Minibinder variants against a Bacteroidota ferredoxin

The target was a ferredoxin from Bacteroidota.

Target sequence: MGKIIFHFEDKTKPSLSFEMEEGDSVLDIAEDNDVELNHNCGGVCACSTCHVYVEKGMDLLQEISDKEEDFIDRARNPKLNSRLGCQCVLEDEGTIEVTIPDQTDIIGHH

Starting binder sequence: PSRRARLKARARNIIIEAIIVFIRAKRGMASSREIREFRNFLINLLETGAFSKDAKKFTTKSSSDRREFRRLIQELLAKRRALRQ

Predicted starting complex, target first:
Amino acid sequence: MGKIIFHFEDKTKPSLSFEMEEGDSVLDIAEDNDVELNHNCGGVCACSTCHVYVEKGMDLLQEISDKEEDFIDRARNPKLNSRLGCQCVLEDEGTIEVTIPDQTDIIGHH
Amino acid sequence: PSRRARLKARARNIIIEAIIVFIRAKRGMASSREIREFRNFLINLLETGAFSKDAKKFTTKSSSDRREFRRLIQELLAKRRALRQ
């Protein structure tokens, strides 16, 4: 049994916590629980709009690939802990913490 | 040397490599304090799995440097995962 905590760059939004199972992605949990996380990928999980910052538990998640790296470089303000939420698939039990970036004016960007 | 000792030695070498990349990304202008803070960030990441609040200090505009840092971080976290077993 795993757990995810969503933090928001927008500090007016409180952090939210949900259960998360192996095989679930960060995007899956966000969608299942109506947490706003942009995603413009219709059928291929390879766009930069589901960009999150992984604050804790990166070693519990599926390893980053070169394909994911290419899309992260297109995100606004990429950091060392940037990932795509659709690629952050839980593989080990534990708690992960992610921060959802502020979504101003970059909606729809690859 | 034991499995644990080999893993710790590998993690230390990864940290050293990342410090070299950091100094290069700063074009040799990194202060001793900045280098020490970056090393402490990597040690804390290895020990806890958490990205410190100070991680923002270690950004770069170079996508190649960011990608190299993320690769090294993934290697470090793989050693953390192995040490937990």

All structures and binding changes described here came from computational predictions, and none was measured.

The first design carried D54E, and its predicted effect on binding was essentially nil. Neither aspartate nor the longer glutamate made a lasting contact with the target from this binder loop position. The starting sequence remained the incumbent.

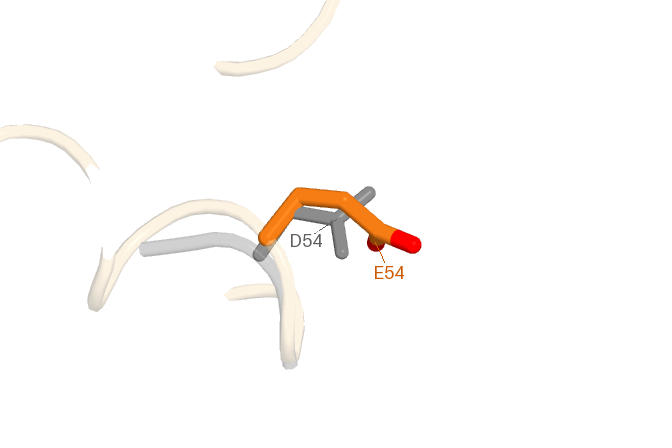
Close-up of D54E, with the old side chain gray and the new one orange; target residues, blue in other close-ups, are too distant to be drawn. In every panel, a dashed line is a polar contact in that particular model; the text goes by what most predictions agree on, which may be fewer bonds.

As a variant of the incumbent, R84N was predicted to bind about equally well. Arg84, in the binder's helix 3, had formed a salt bridge with target Asp59, whereas asparagine found no stable partner. That bridge alone appeared to add little in this background, and Arg84 was retained.

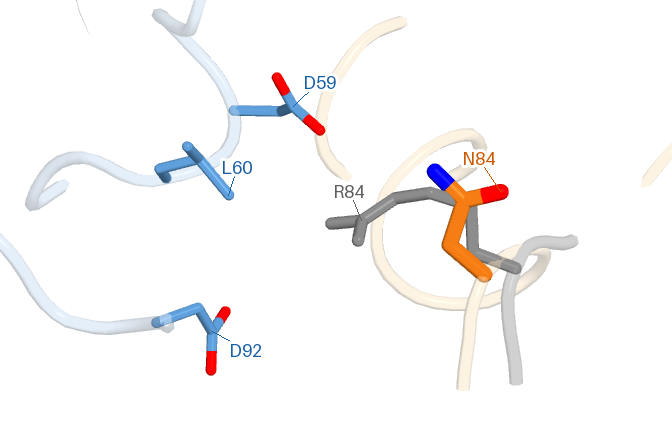
R84N beside target Asp59, Leu60 and Asp92.

Our model suggested that R66W severely hindered recognition of the target. In helix 3, Arg66 had paired with target Asp73 and rested against target Pro78. Bulky, neutral tryptophan could not replace that charge pairing, a plausible cause, although the variant could not be placed reliably enough to read its contacts. It was discarded.

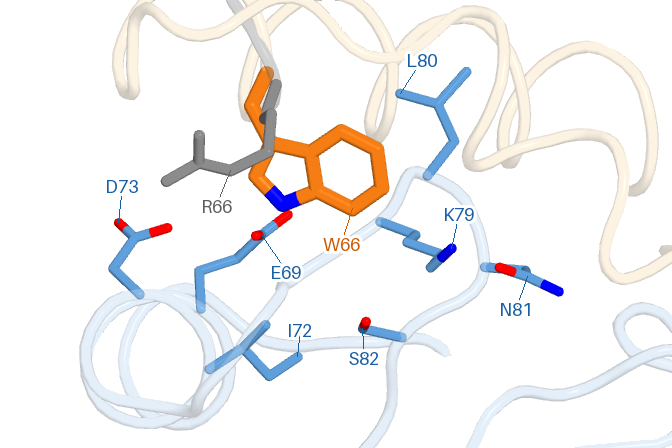
R66W laid onto the earlier design's pose, with nearby target residues including Glu69, Asp73 and Leu80.

With T60P, the binder's predicted grip on the target tightened greatly. Loop residue Thr60 had made no persistent contact, but proline settled against target Leu80, and neighboring binder Thr59 gained a hydrogen bond to the Leu80 backbone. Proline restricts backbone motion, so it may have held the loop in a shape suited to this surface. This design became the incumbent.

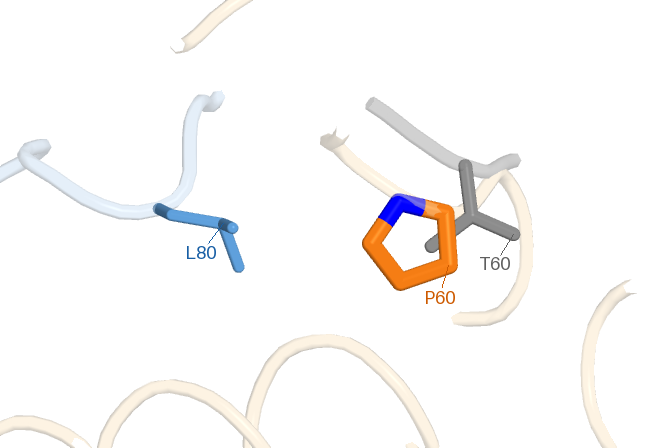
T60P beside target Leu80.

Swapped into the incumbent, K56E boosted computed binding. Lys56, in the binder loop, had lain against target Lys79, bringing like charges together. Glutamate preserved the packing and added a salt bridge to that lysine, probably turning repulsion into attraction. The mutation was carried forward with T60P.

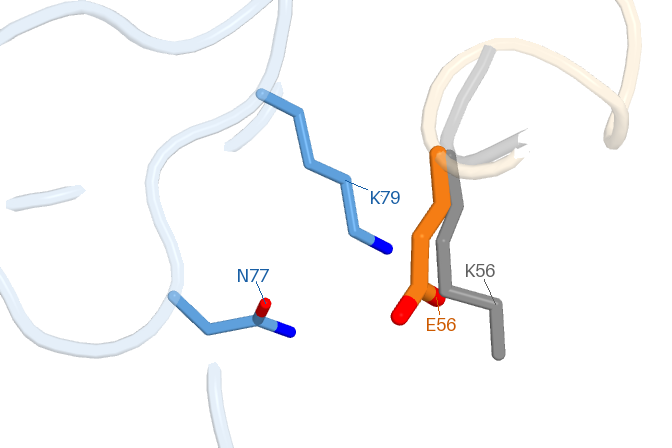
K56E with target Asn77 and Lys79.

Placed in the incumbent, F51K seemed highly unfavorable to binding in the model. Binder loop residue Phe51 had shared a backbone hydrogen bond with target Glu55 and nestled against target Glu55, Met58 and Asn81. The lysine variant yielded no trustworthy bound arrangement. A flexible, charged chain was presumably a poor substitute for an aromatic ring beside methionine, and Phe51 stayed.

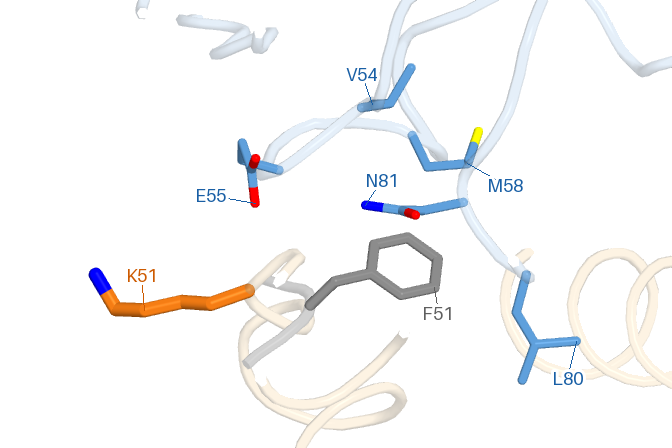
F51K among target residues including Glu55, Met58 and Asn81.

For R70L, the predicted effect on binding was strongly unfavorable. From helix 3, Arg70 had formed salt bridges with target Glu69 and Asp73, donated a hydrogen bond to the target's Lys79 backbone, and leaned on its Glu69 and Leu80. Leucine offered only packing, against target Ile64 and Glu69. Binder Arg67 picked up a bridge to Glu69, but this apparently could not replace the lost polar network. The mutation was dropped.

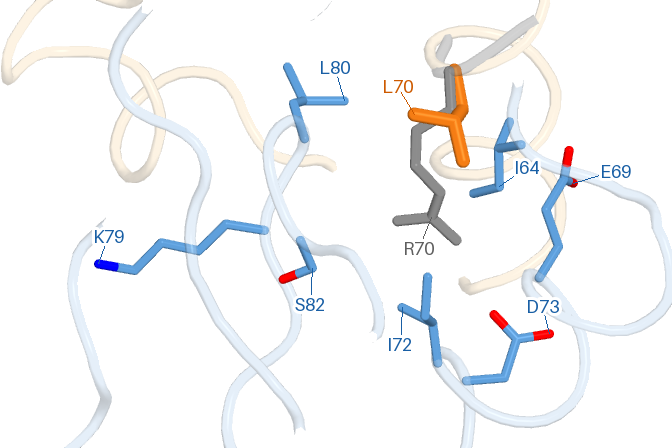
R70L with target residues including Ile64, Glu69, Asp73, Lys79 and Leu80.

The E56P variant was a weaker predicted binder than the incumbent. Proline still touched target Lys79 but could not form the salt bridge. Binder Thr59 also lost its hydrogen bond to target Leu80, and binder Arg66 its contact with target Pro78, suggesting that the loop had shifted as well as losing its charge. Glu56 was kept.

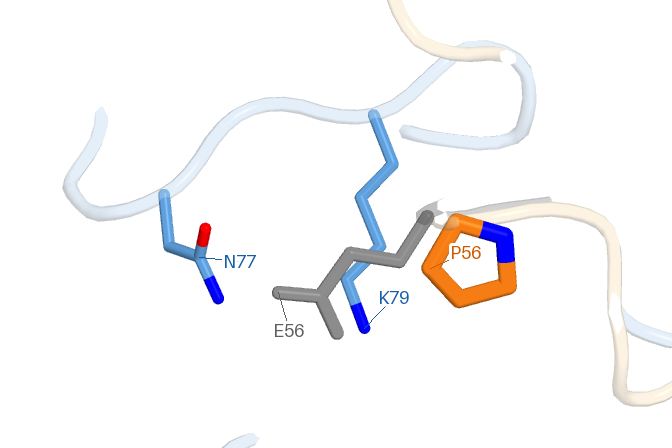
E56P near target Asn77 and Lys79.

The model indicated that Q74I greatly hindered target recognition. Gln74 of helix 3 had contacted target Ile64, and isoleucine reached target Met58 as well. Elsewhere, binder Arg81 gained packing against target Asp59 and Asp92, and binder Arg70 a hydrogen bond to the target's Leu80 backbone. However, Arg70 lost its bridge to target Asp73 and its packing against Leu80, and the backbone hydrogen bond between binder Gly49 and target Gly57 disappeared. The branched side chain may have gained local contact by displacing more valuable interactions. The incumbent stood.

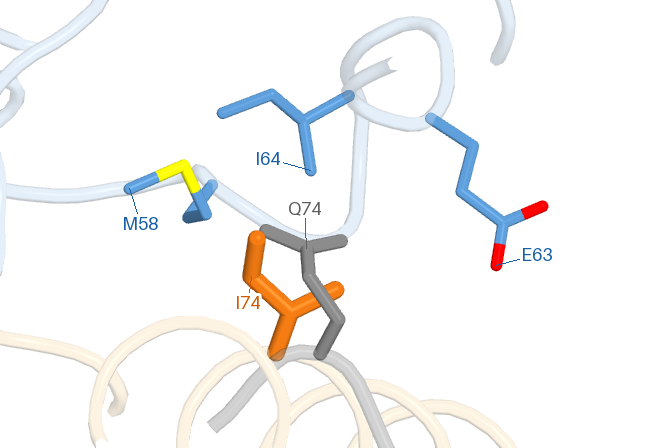
Q74I with target Met58, Glu63 and Ile64.

With R84Y, the modelled grip on the target loosened. In this incumbent, binder Arg84 bridged both Asp59 and Asp92 of the target, and tyrosine held neither. Binder Arg67 gained packing against target Asp70, while binder Arg66 lost touch with target Pro78. The Asp92 bridge, absent at the start, might explain why replacing Arg84 now carried a cost when R84N had not, though the substitutes also differed. Tyrosine was not adopted.

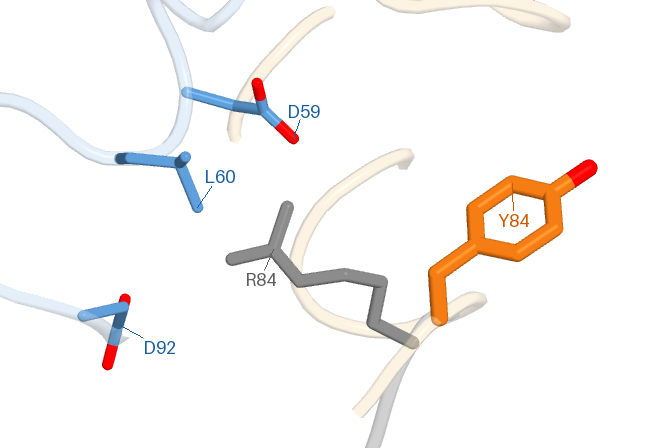
R84Y near target Asp59, Leu60 and Asp92.

Introduced into the incumbent, R81H impaired predicted binding. Arg81, in helix 3, had hydrogen-bonded to the backbone of target Asp59 and paired with target Glu63. Histidine instead touched and hydrogen-bonded to target Asp92, which lost its bridge to binder Arg84. Shorter and mostly uncharged, histidine was probably less suited to this acidic patch, and it was set aside.

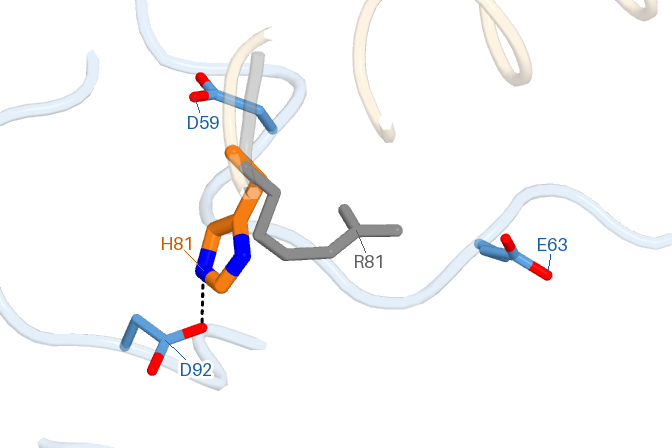
R81H with target Asp59, Glu63 and Asp92.

In the incumbent, F51I appeared very unfavorable to computed binding. Isoleucine preserved the backbone hydrogen bond with target Glu55 and the contact with target Asn81, but no longer packed against Glu55 or Met58. Binder Ala50 and Arg80 also lost packing against target Lys56 and Asp59, respectively, and binder Arg84 lost its bridge to target Asp92. Hydrophobicity alone seemed insufficient here, pointing to a need for the broad, flat ring. Phe51 was retained.

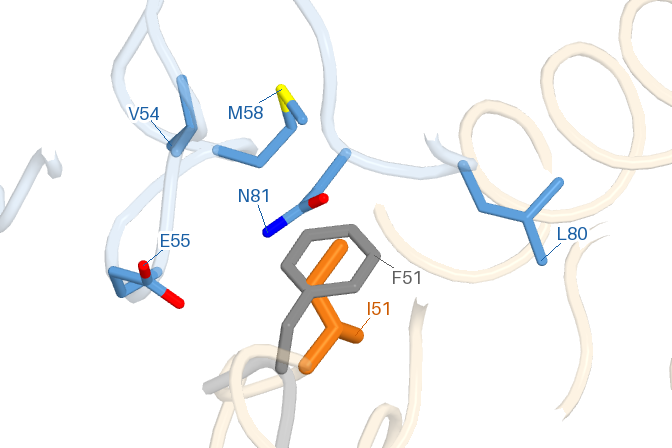
F51I among target residues including Glu55, Met58 and Asn81.

The computed effect of L77R on binding was large and unfavorable. Leu77, in helix 3, had sat against target Met58 and Asp59. No dependable binding geometry emerged for the arginine variant, so its contacts were unknown. Despite the nearby acids, a long, charged side chain probably fitted poorly against the methionine. The design was not kept.

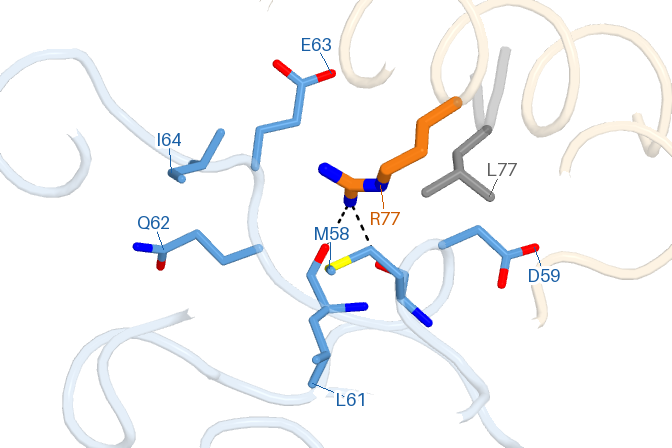
L77R with target residues including Met58, Asp59, Glu63 and Ile64.

As a variant of the incumbent, E56L was expected to bind more weakly. Leucine maintained contact with target Lys79 without the salt bridge, and binder Arg84 lost its pairing with target Asp92. Lysine, proline and leucine had all touched Lys79 from this position yet trailed glutamate, which suggested that the negative charge supplied the advantage. Glu56 stayed.

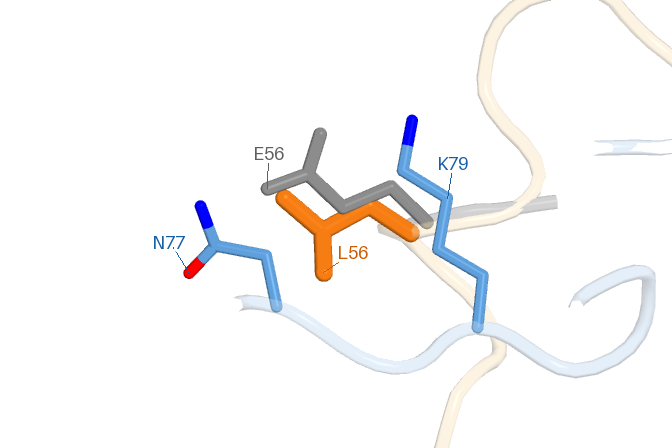
E56L beside target Asn77 and Lys79.

Our model suggested that R81A hindered recognition of the target. Alanine only grazed target Asp59, giving up arginine's hydrogen bond to that backbone and its bridge to target Glu63. A methyl group has neither the reach nor the charge for those interactions, which likely explained the decline. The incumbent was unchanged.

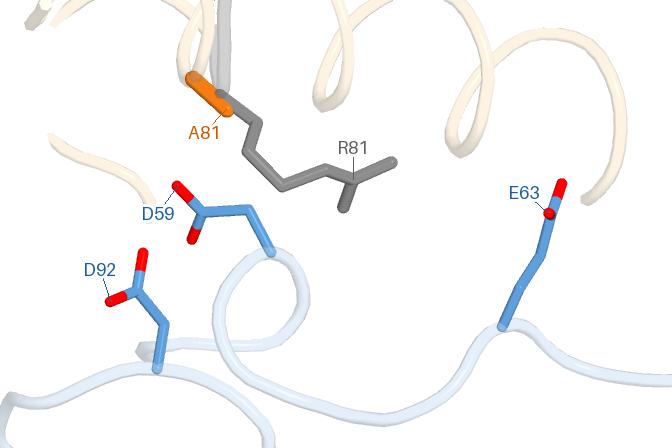
R81A near target Asp59, Glu63 and Asp92.

With R81G, the predicted grip loosened sharply. Glycine lost the same arginine interactions and made no sustained target contact, while binder Arg66 came away from target Pro78. Alanine favors helices and glycine tends to destabilize them, so the larger penalty may have reflected a less stable helix 3. Arg81 was kept.

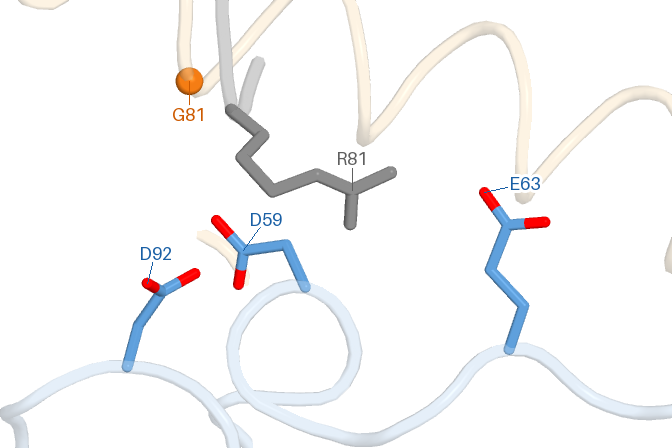
R81G with target Asp59, Glu63 and Asp92.

Swapped into the incumbent, R84M impaired modelled binding. Methionine is long and flexible but neutral, and it found no regular contact where arginine had bridged target Asp59 and Asp92. Together with R84Y, this suggested that charge mattered more than size in this background. The mutation was left out.

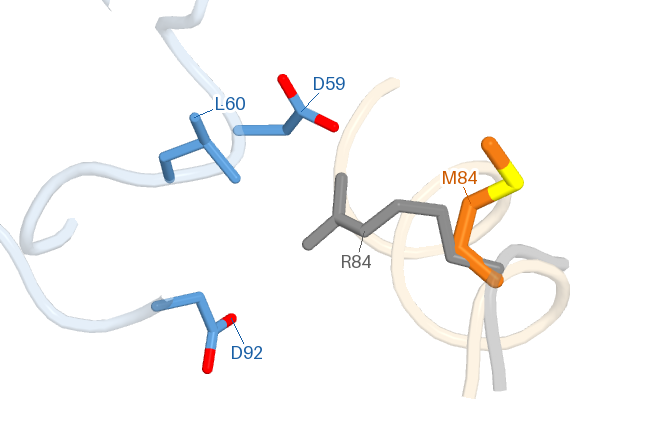
R84M beside target Asp59, Leu60 and Asp92.

When placed in the incumbent, F69L seemed favorable to predicted binding. Both phenylalanine and leucine lay against target Leu80 from helix 3, so the contacts did not explain the gain. The smaller aliphatic side chain may simply have fitted more comfortably. This design became the incumbent.

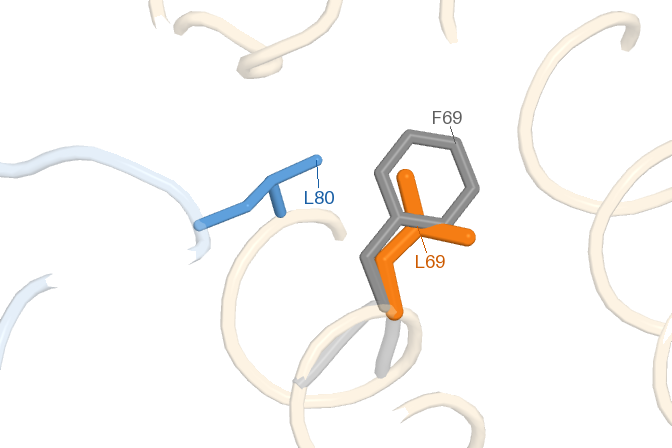
F69L beside target Leu80.

The best design overall combined T60P, K56E and F69L. It was predicted to bind far better than the starting sequence, and its interface was modelled with confidence.

Final binder sequence: PSRRARLKARARNIIIEAIIVFIRAKRGMASSREIREFRNFLINLLETGAFSKDAEKFTPKSSSDRRELRRLIQELLAKRRALRQ

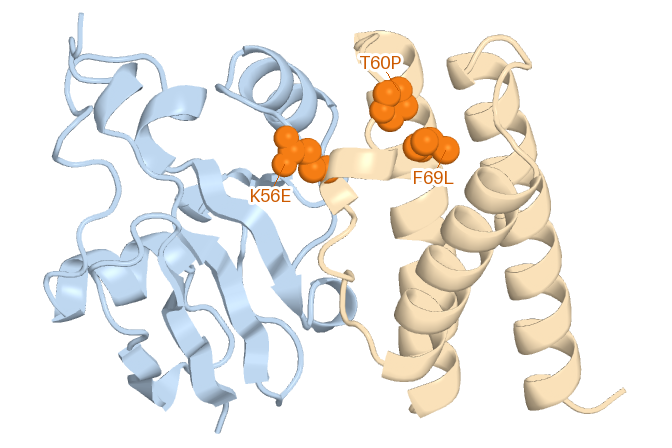
The whole final complex, with the target pale blue, the binder pale orange and the side chains that differ from the start as orange spheres.

Taken together, the predictions favored a binder that met this target's acidic surface with arginines along helix 3. In the final model, binder Arg66, Arg67 and Arg70 engaged the target's Glu69, Asp70 and Asp73 patch, while binder Arg80, Arg81 and Arg84 engaged its Asp59, Glu91 and Asp92 patch. Arg81 changed partners between models but outperformed every substitute tried. Among these charges, the favored helix placed aliphatic Leu69 and Ile73 against target Leu80, Leu77 against target Met58, and polar Gln74 against target Ile64.

In the binder loop, the predictions favored aromatic Phe51 beside target Met58, an acidic residue at 56 facing target Lys79, and proline at 60. The proline's own contact was not evident in the final model, but the hydrogen bond from binder Thr59 to target Leu80 persisted, consistent with a role in shaping the loop. The changes to avoid in the binder, by these predictions, were neutral replacements for the bridging arginines at 66, 70, 81 and 84, positive charge at 51, 56 or 77, isoleucine at 51 or 74, loss of the acid at 56, and glycine at 81 within the helix.